Mutations in a nanobody directed at a Thermoplasmatales PilT protein

A loop tyrosine was the landmark of this site on the PilT protein from Thermoplasmatales. Around it lay helices bearing several arginines and a patch of small hydrophobic residues.

Target sequence: MTEKVVYLDSSAIIKRYVYENGSEIIRAQYHEAYMGNVLLSFNIWNIGEVIGIFDKAHRQKRITKEQLNAVMSRFSDETRRLRKIGMVRIIPLSERIIEDSWDFVIKYHIYAADALQITSALEVRCNEFYTGDERLHTVTLSSGLKSVYLG

Starting nanobody (VHH): EVQLVESGGGLVKPGGSLRLSCAASGFTDLLFIMAWFRQAPGKEREFVSAILWNGSTDYARSVKGRFTISRDNAKNSLYLQMNSLRAEDTAVYYCAAMEYLANPASSSYYDYWGQGTLVTVSS

Backbone model:
């Protein structure tokens, strides 16, 4: 197992599959995971969010049905492969993770889904937290985690 | 590091056929889009064809119906079957790839490029 644990929120995961600002940074993290140098992590809620983001892009006509099917297949296949080789950890949402997030909602005045990203990242003891969400980036820094803003 | 190596170029008479190959090595198997571009002497590099991971294809208007792109995901290999070749198809053909979804016709999104293989269509 590697020493470096990287937590990805949904906005970071998307950058692996659809080109946006910060995609090069996320590509590098995935490449390091295949090399055994990085453990990628995200929670199970992120899977639903990523699916929703791809679906929204299709509904808005930004991608075709064929492209939607392709990115969905790549996300599913890559996550399965990385999990099989032990280079991604999908964090279940235990009652403790959920309950701990309520304190973050109140303290930082953020949505519950964002608070779940922070408590999931703390559960896995990530070294770096990756997000394209500027507000979440700021709150994550205030929570004592090293956060990388992807833009 | 990903490396792309083209082969199959050569001299062919108008109306003839060639099959180009591109072998990808040194990377993960996640080349989401693979494509062929070409550059004729004195001209800008232009899009020929692209194929997504799931087999979905796109073709430049000038080659549609004459060229067929295909890929073998197990080998990370890309192919271009070129039929009914014309003098204007003469160019250096480049294999390219990217790991993300982006506009397949835009060369600026492709991070990986081969060195090219020359196709000459001449009497």
């Amino acid at each position: 197992m590697t020493e470096k644990v990287v937590y990805l929120d949904s906005s970071a995961i998307i950058k692996r599959y659809v080109y946006e600002n910060g995609s090069e940074i996320i590509r590098a993290q995935y490449h390091e995971a295949y090399m055994g140098n990085v453990l990628l992590s995200f929670n199970i809620w992120n899977i639903g969010e990523v699916i929703g983001i791809f679906d929204k892009a299709h509904r808005q006509k930004r991608i075709t049905k064929e492209q939607l099917n392709a990115v969905m297949s790549r996300f599913s296949d890559e996550t399965r492969r990385l999990r099989k080789i032990g280079m991604v950890r999908i964090i279940p949402l235990s009652e403790r993770i959920i309950e701990d997030s309520w304190d973050f909602v109140i303290k930082y005045h953020i949505y519950a889904a964002d608070a779940l990203q922070i408590t999931s990242a703390l559960e896995v003891r990530c070294n770096e937290f990756y997000t394209g969400d500027e507000r979440l980036h700021t709150v994550t820094l205030s929570s004592g985690l090293k956060s990388v803003y992807l833009g | 590091e990903v490396q792309l190596v083209e082969s199959g170029g050569g001299l062919v008479k108008p109306g003839g056929s060639l099959r180009l190959s591109c072998a990808a090595s040194g990377f993960t198997d996640l080349l989401f889009i693979m494509a062929w571009f070409r550059q004729a002497p004195g001209k800008e590099r232009e899009f020929v064809s692209a194929i997504l991971w799931n087999g979905s294809t796109d073709y430049a208007r000038s080659v549609k119906g004459r060229f067929t792109i295909s890929r073998d995901n197990a080998k990370n290999s890309l192919y271009l079957q070129m039929n009914s070749l014309r003098a204007e198809d003469t160019a250096v053909y480049y294999c390219a790839a990217m790991e993300y979804l982006a506009n397949p016709a835009s060369s600026s999104y492709y991070d990986y490029w081969g060195q090219g293989t020359l196709v000459t269509v001449s009497s």

All structures and binding effects described here were inferred by computation, and none was observed in an experiment. Residues are numbered sequentially along each chain, without an antibody numbering scheme.

In the starting model, the binder's CDR3 met that tyrosine, target Y19, and reached target R16, R27 and H31. CDR1 and CDR2 faced the target helix carrying Q67, A70, V71 and R74. Each step mutated the best design so far, called the current lead, and was compared with it.

1. With L101->F and A102->V together in CDR3, computed binding went down sharply. Binder L101 had formed backbone hydrogen bonds with target Y17 and Y19, its side chain lying among V18, I63, Q67 and V71, while binder A102 had only grazed Y19. The variant could not be placed reliably on the target. Both side chains grew, so crowding was a plausible cause, but neither mutation could be blamed alone.

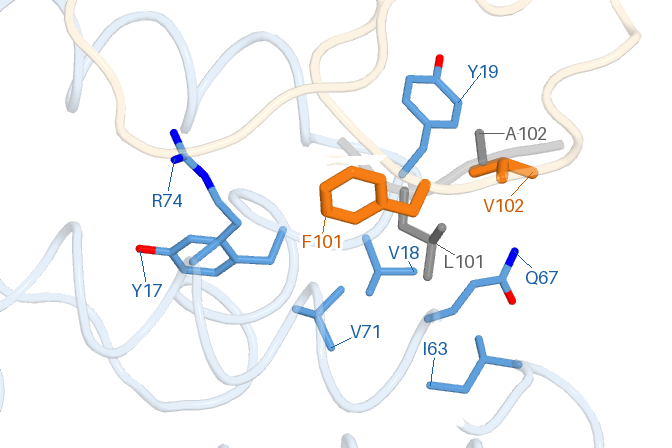
L101->F and A102->V, overlaid on the earlier pose, with old side chains in gray, new ones in orange and target residues, including Y17, Y19 and V71, in blue. In every panel, a dashed line is a polar contact in that particular model; the discussion ignores those that don't recur across predictions.

2. Y112->M, at the end of CDR3, left computed binding about the same. The tyrosine had only brushed target R27 and H31, and the methionine held no lasting contact, as suited a peripheral position. Elsewhere, binder F27 met target M35 and binder W53 gained a hydrogen bond to target D77, with no net benefit. The starting design remained the current lead.

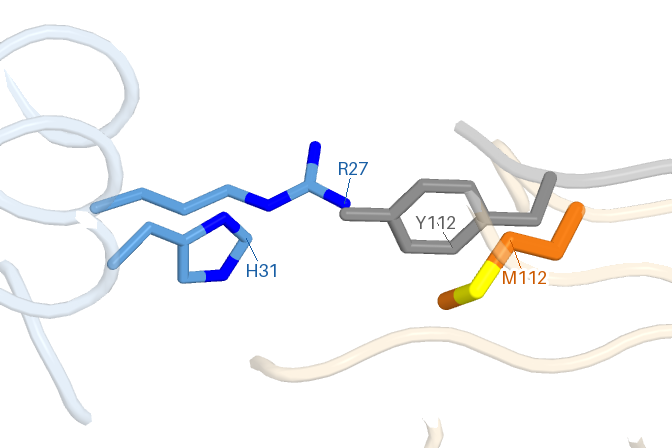
Y112->M beside target R27 and H31.

3. The CDR3 mutation E99->Y ranked far lower. The glutamate had formed a salt bridge with target R16, rested against R27 and hydrogen-bonded to H31. With tyrosine, no dependable binding arrangement emerged. A bulky neutral ring was probably a poor substitute for a carboxylate in this positively charged corner.

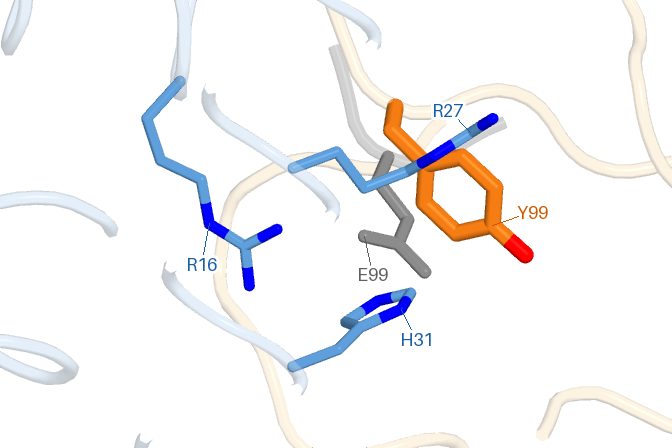
E99->Y, overlaid on the earlier pose, with target R16, R27 and H31.

4. At the neighboring position, Y100->T was expected to give a stronger binder, and it became the current lead. The tyrosine had lain across target V18, Y19, S23 and R27. Threonine instead hydrogen-bonded to the backbone of target R16 and nestled along R16, Y17, V18 and Y19, while binder L30 picked up a contact with target H31. A short side chain offering both a hydroxyl and a methyl group seemed to fit this stretch more closely than the ring had.

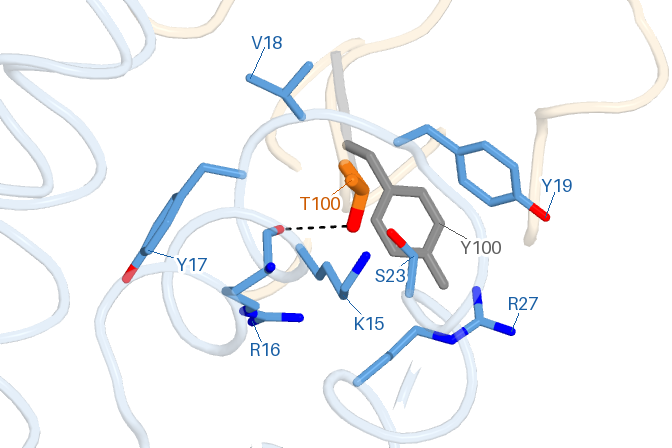
Y100->T with target R16, Y17, V18, Y19, S23 and R27.

5. Computed binding went up with the CDR1 pair D29->I and L30->G, and both were carried forward. Binder D29 had made a salt bridge with target R81 and a backbone hydrogen bond to R74, and binder L30 had leaned on target H31 and Y34. Neither replacement kept a stable contact. Binder F32 also left target A70, V71 and R74, and binder W53 settled over all three. The gain may have come from this rearrangement, perhaps eased by glycine's flexibility, although the two mutations were not tested separately.

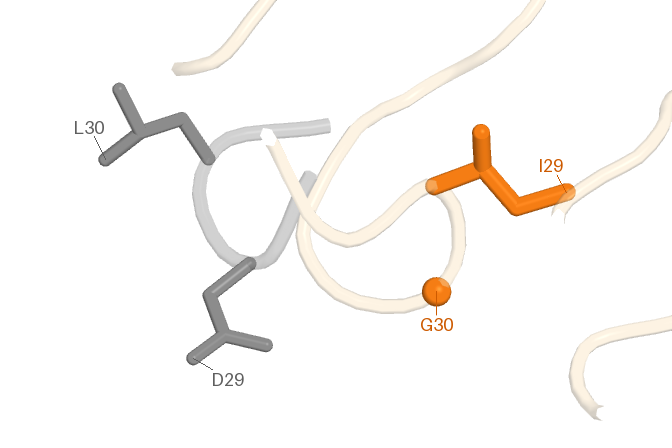
D29->I and L30->G, with the old binder overlaid on the new pose and no target residue near enough to draw.

6. L101->W in CDR3 ranked far below the current lead. Leucine had combined its backbone hydrogen bonds to target Y17 and Y19 with side-chain contacts to Q67 and V71, whereas the tryptophan variant had no trustworthy placement. This agreed with step 1 and suggested that the space between the target's loop and helix could hold a leucine but not a large aromatic ring.

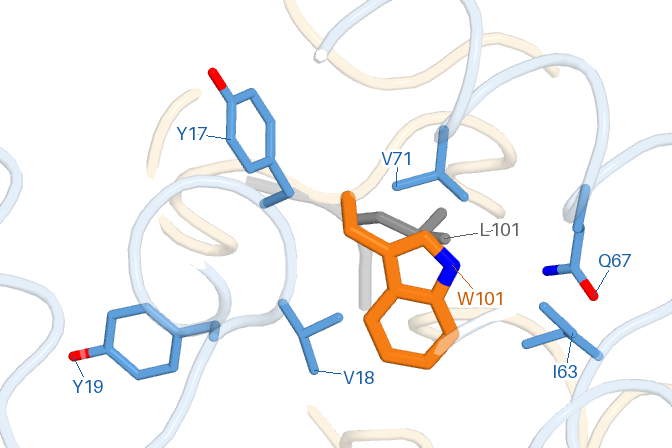
L101->W among target Y17, V18, Y19, I63, Q67 and V71.

7. The variant carrying T100->N in CDR3 was expected to be a much weaker binder. Like threonine, asparagine hydrogen-bonded to target R27 and the R16 backbone, and it added a bond to the K15 backbone. It stayed against Y19 but lost the packing with Y17 and V18. The extra hydrogen bond apparently could not repay the loss of threonine's snug, partly nonpolar fit.

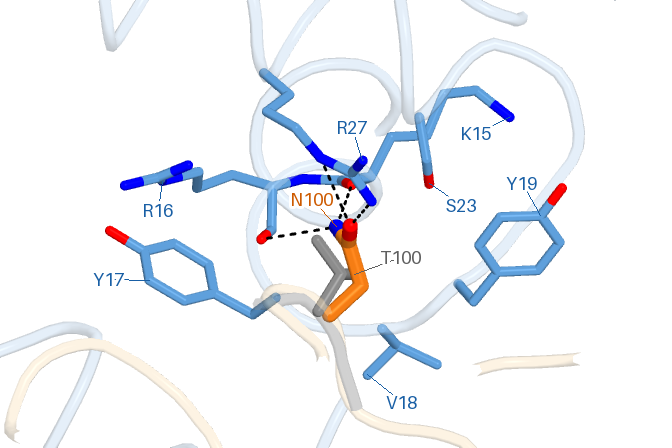
T100->N with target K15, R16, Y17, V18, Y19 and R27.

8. In CDR2, W53->V sent computed binding far down. The indole had covered target A70, V71 and R74, and with valine the modelled complex became uncertain. A broad ring can bury small hydrophobic residues while lying along an arginine, and valine was probably too short to span that surface.

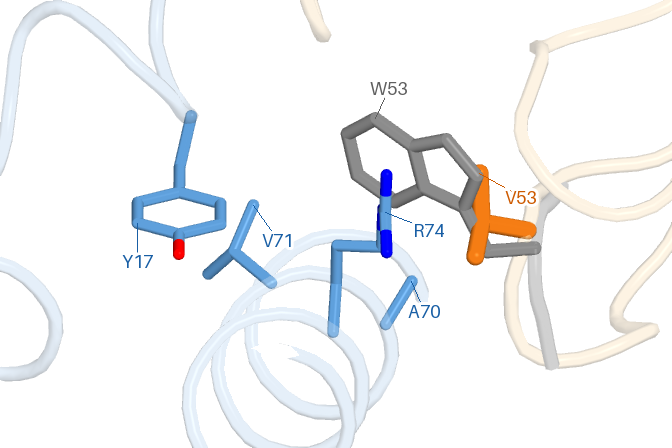
W53->V, overlaid on the earlier pose, with target Y17, A70, V71 and R74.

9. E99->Q in CDR3 ranked lower. In the current lead, the glutamate formed salt bridges with both target R16 and R27 and a hydrogen bond with H31. Glutamine retained only packing against R27. Because the two side chains are nearly the same shape, this comparison pointed to the value of the negative charge.

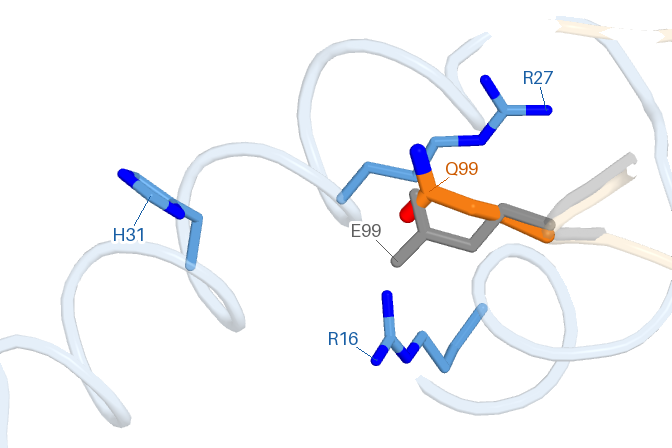
E99->Q facing target R16, R27 and H31.

10. Combining L52->H in CDR2 with Y109->V in CDR3 was expected to make a far weaker binder. The leucine had pressed against target Q67 and A70, which histidine scarcely reached. Binder Y109 had rested on target Y19, and valine found no consistent partner. Packing thus thinned in two places at once, and the share of each in the loss was unresolved.

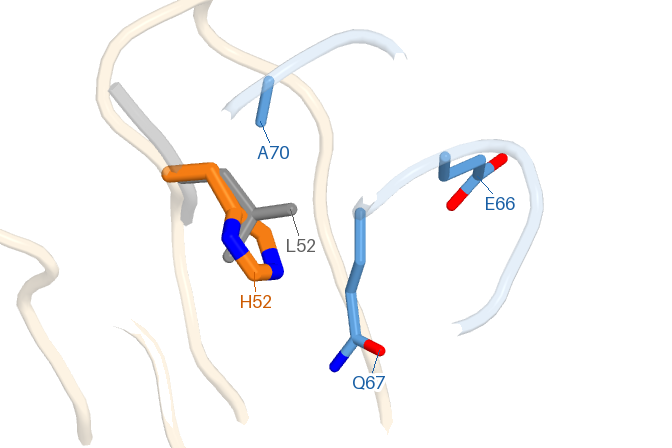
L52->H near target E66, Q67 and A70.

11. After W53->M in CDR2, computed binding went down steeply. The tryptophan's coverage of target A70, V71 and R74 gave way to a model with no well-defined binding mode. Methionine is longer than valine and also hydrophobic, so together with step 8 this implied a need for a wide, flat side chain.

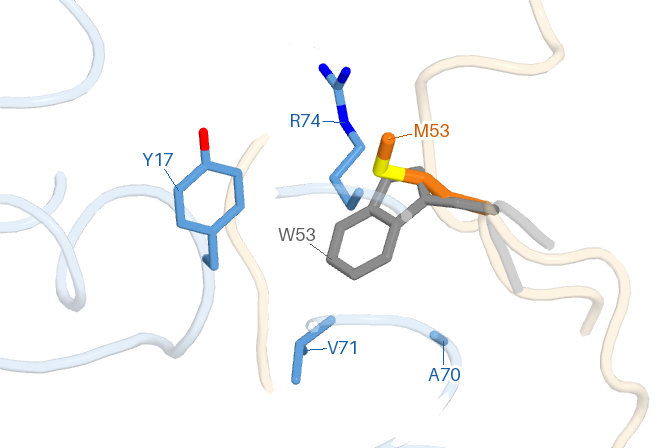
W53->M, superimposed on the earlier pose, beside target Y17, A70, V71 and R74.

12. L52->V, on its own in CDR2, ranked much lower. Where leucine had sat against target Q67 and A70, valine made only a glancing contact with A70. It is shorter by one carbon and branches closer to the backbone, so it probably lacked the reach to meet the helix.

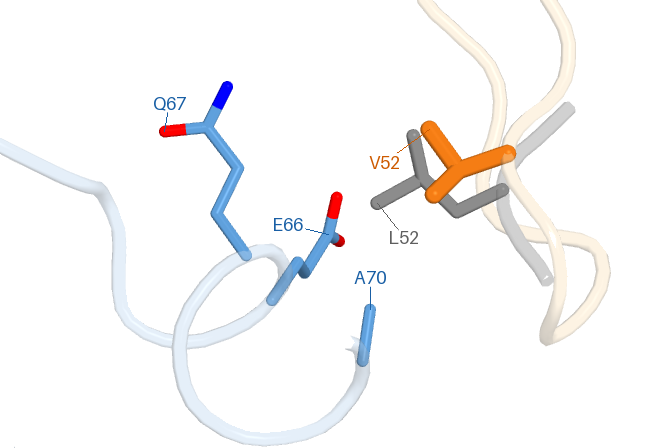
L52->V opposite target E66, Q67 and A70.

13. E99->S in CDR3 was expected to yield a much weaker binder. Serine had neither the charge nor the length that had let glutamate pair with target R16 and R27 and bond to H31, and no convincing complex was predicted. Of the replacements tried here, glutamine cost least, suggesting that shape mattered alongside charge.

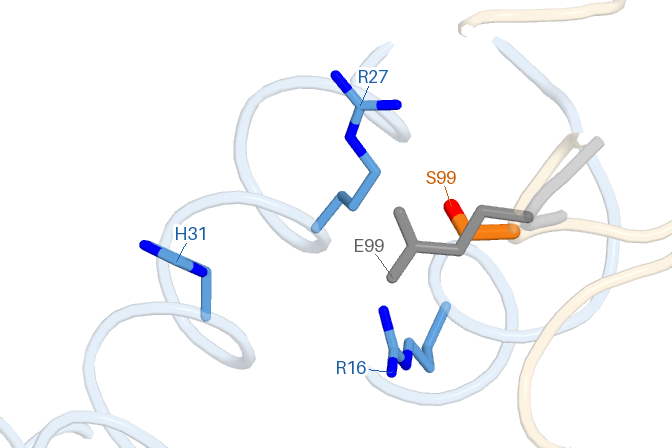
E99->S, overlaid on the earlier pose, with target R16, R27 and H31.

14. With D58->E in CDR2, computed binding went up, and this variant became the current lead. The aspartate had made no persistent contact, whereas glutamate formed a hydrogen bond with target Q67. Binder E99 also gained packing against target R16. Since the charge was unchanged, the added methylene probably helped by bringing the carboxylate within reach of the Q67 amide.

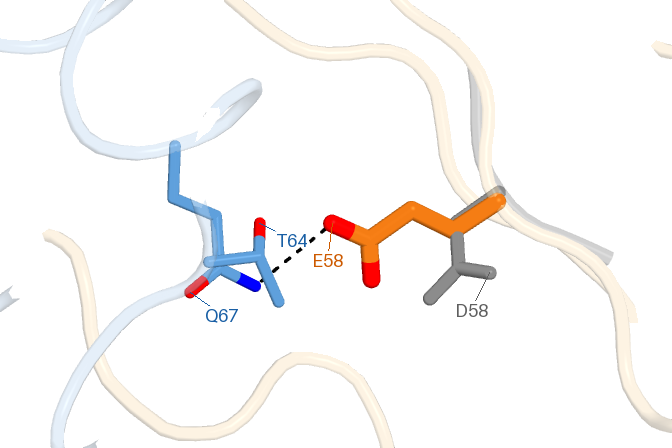
D58->E near target T64 and Q67.

15. P104->L in CDR3 ranked higher and was kept. Proline and leucine alike only skimmed target Q67, so the contacts did not explain the gain. Removing proline's backbone constraint may have let the loop settle more comfortably, but that remained conjecture.

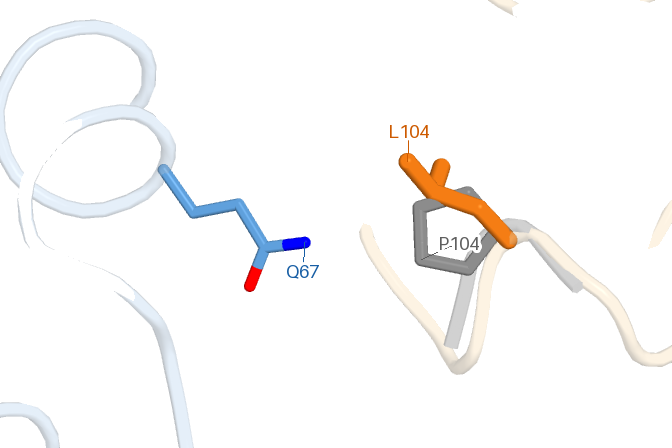
P104->L beside target Q67.

The best design overall carried D29->I, L30->G, D58->E, Y100->T and P104->L. It ranked far higher than the start, and its interface was predicted with confidence.

Final sequence: EVQLVESGGGLVKPGGSLRLSCAASGFTIGLFIMAWFRQAPGKEREFVSAILWNGSTEYARSVKGRFTISRDNAKNSLYLQMNSLRAEDTAVYYCAAMETLANLASSSYYDYWGQGTLVTVSS

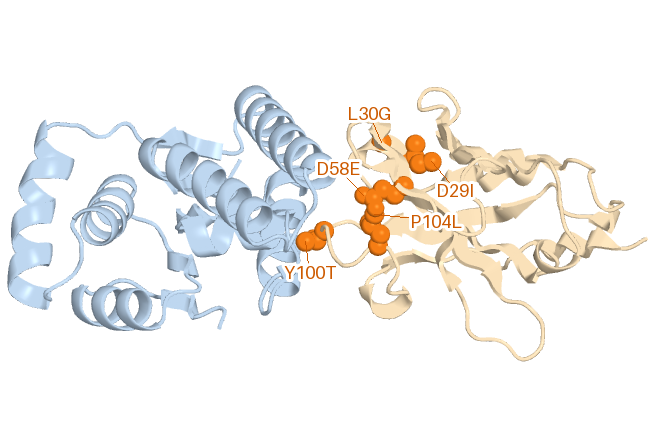
The whole final complex, with the target in pale blue, the binder in pale orange and the side chains that differ from the start as orange spheres.

Across the series, the predictions favored a CDR3 that matched both the charge and the contour of the target. Binder position 99 did best as glutamate, engaging target R16, R27 and H31, with binder D111 also pairing with R27. Position 100 preferred a compact threonine that could both hydrogen-bond and pack along target R16 to Y19. Position 101 preferred leucine, its backbone bonded to target Y17 and Y19 and its side chain against Q67 and V71. Binder A102 and Y109 also lay against target Y19, though neither was mutated alone.

On the target helix from Q67 to R74, the predictions favored CDR2 side chains with enough breadth and reach: leucine at 52, tryptophan at 53 and a hydrogen-bonding glutamate at 58. Direct contacts from binder positions 29 and 30 appeared dispensable, 112 tolerated methionine, and 104 did better as leucine than as proline. The changes to avoid, by these predictions, were removing the charge at 99, trading packing for polarity at 100, placing a large aromatic ring at 101, and shrinking the side chain at 52 or 53.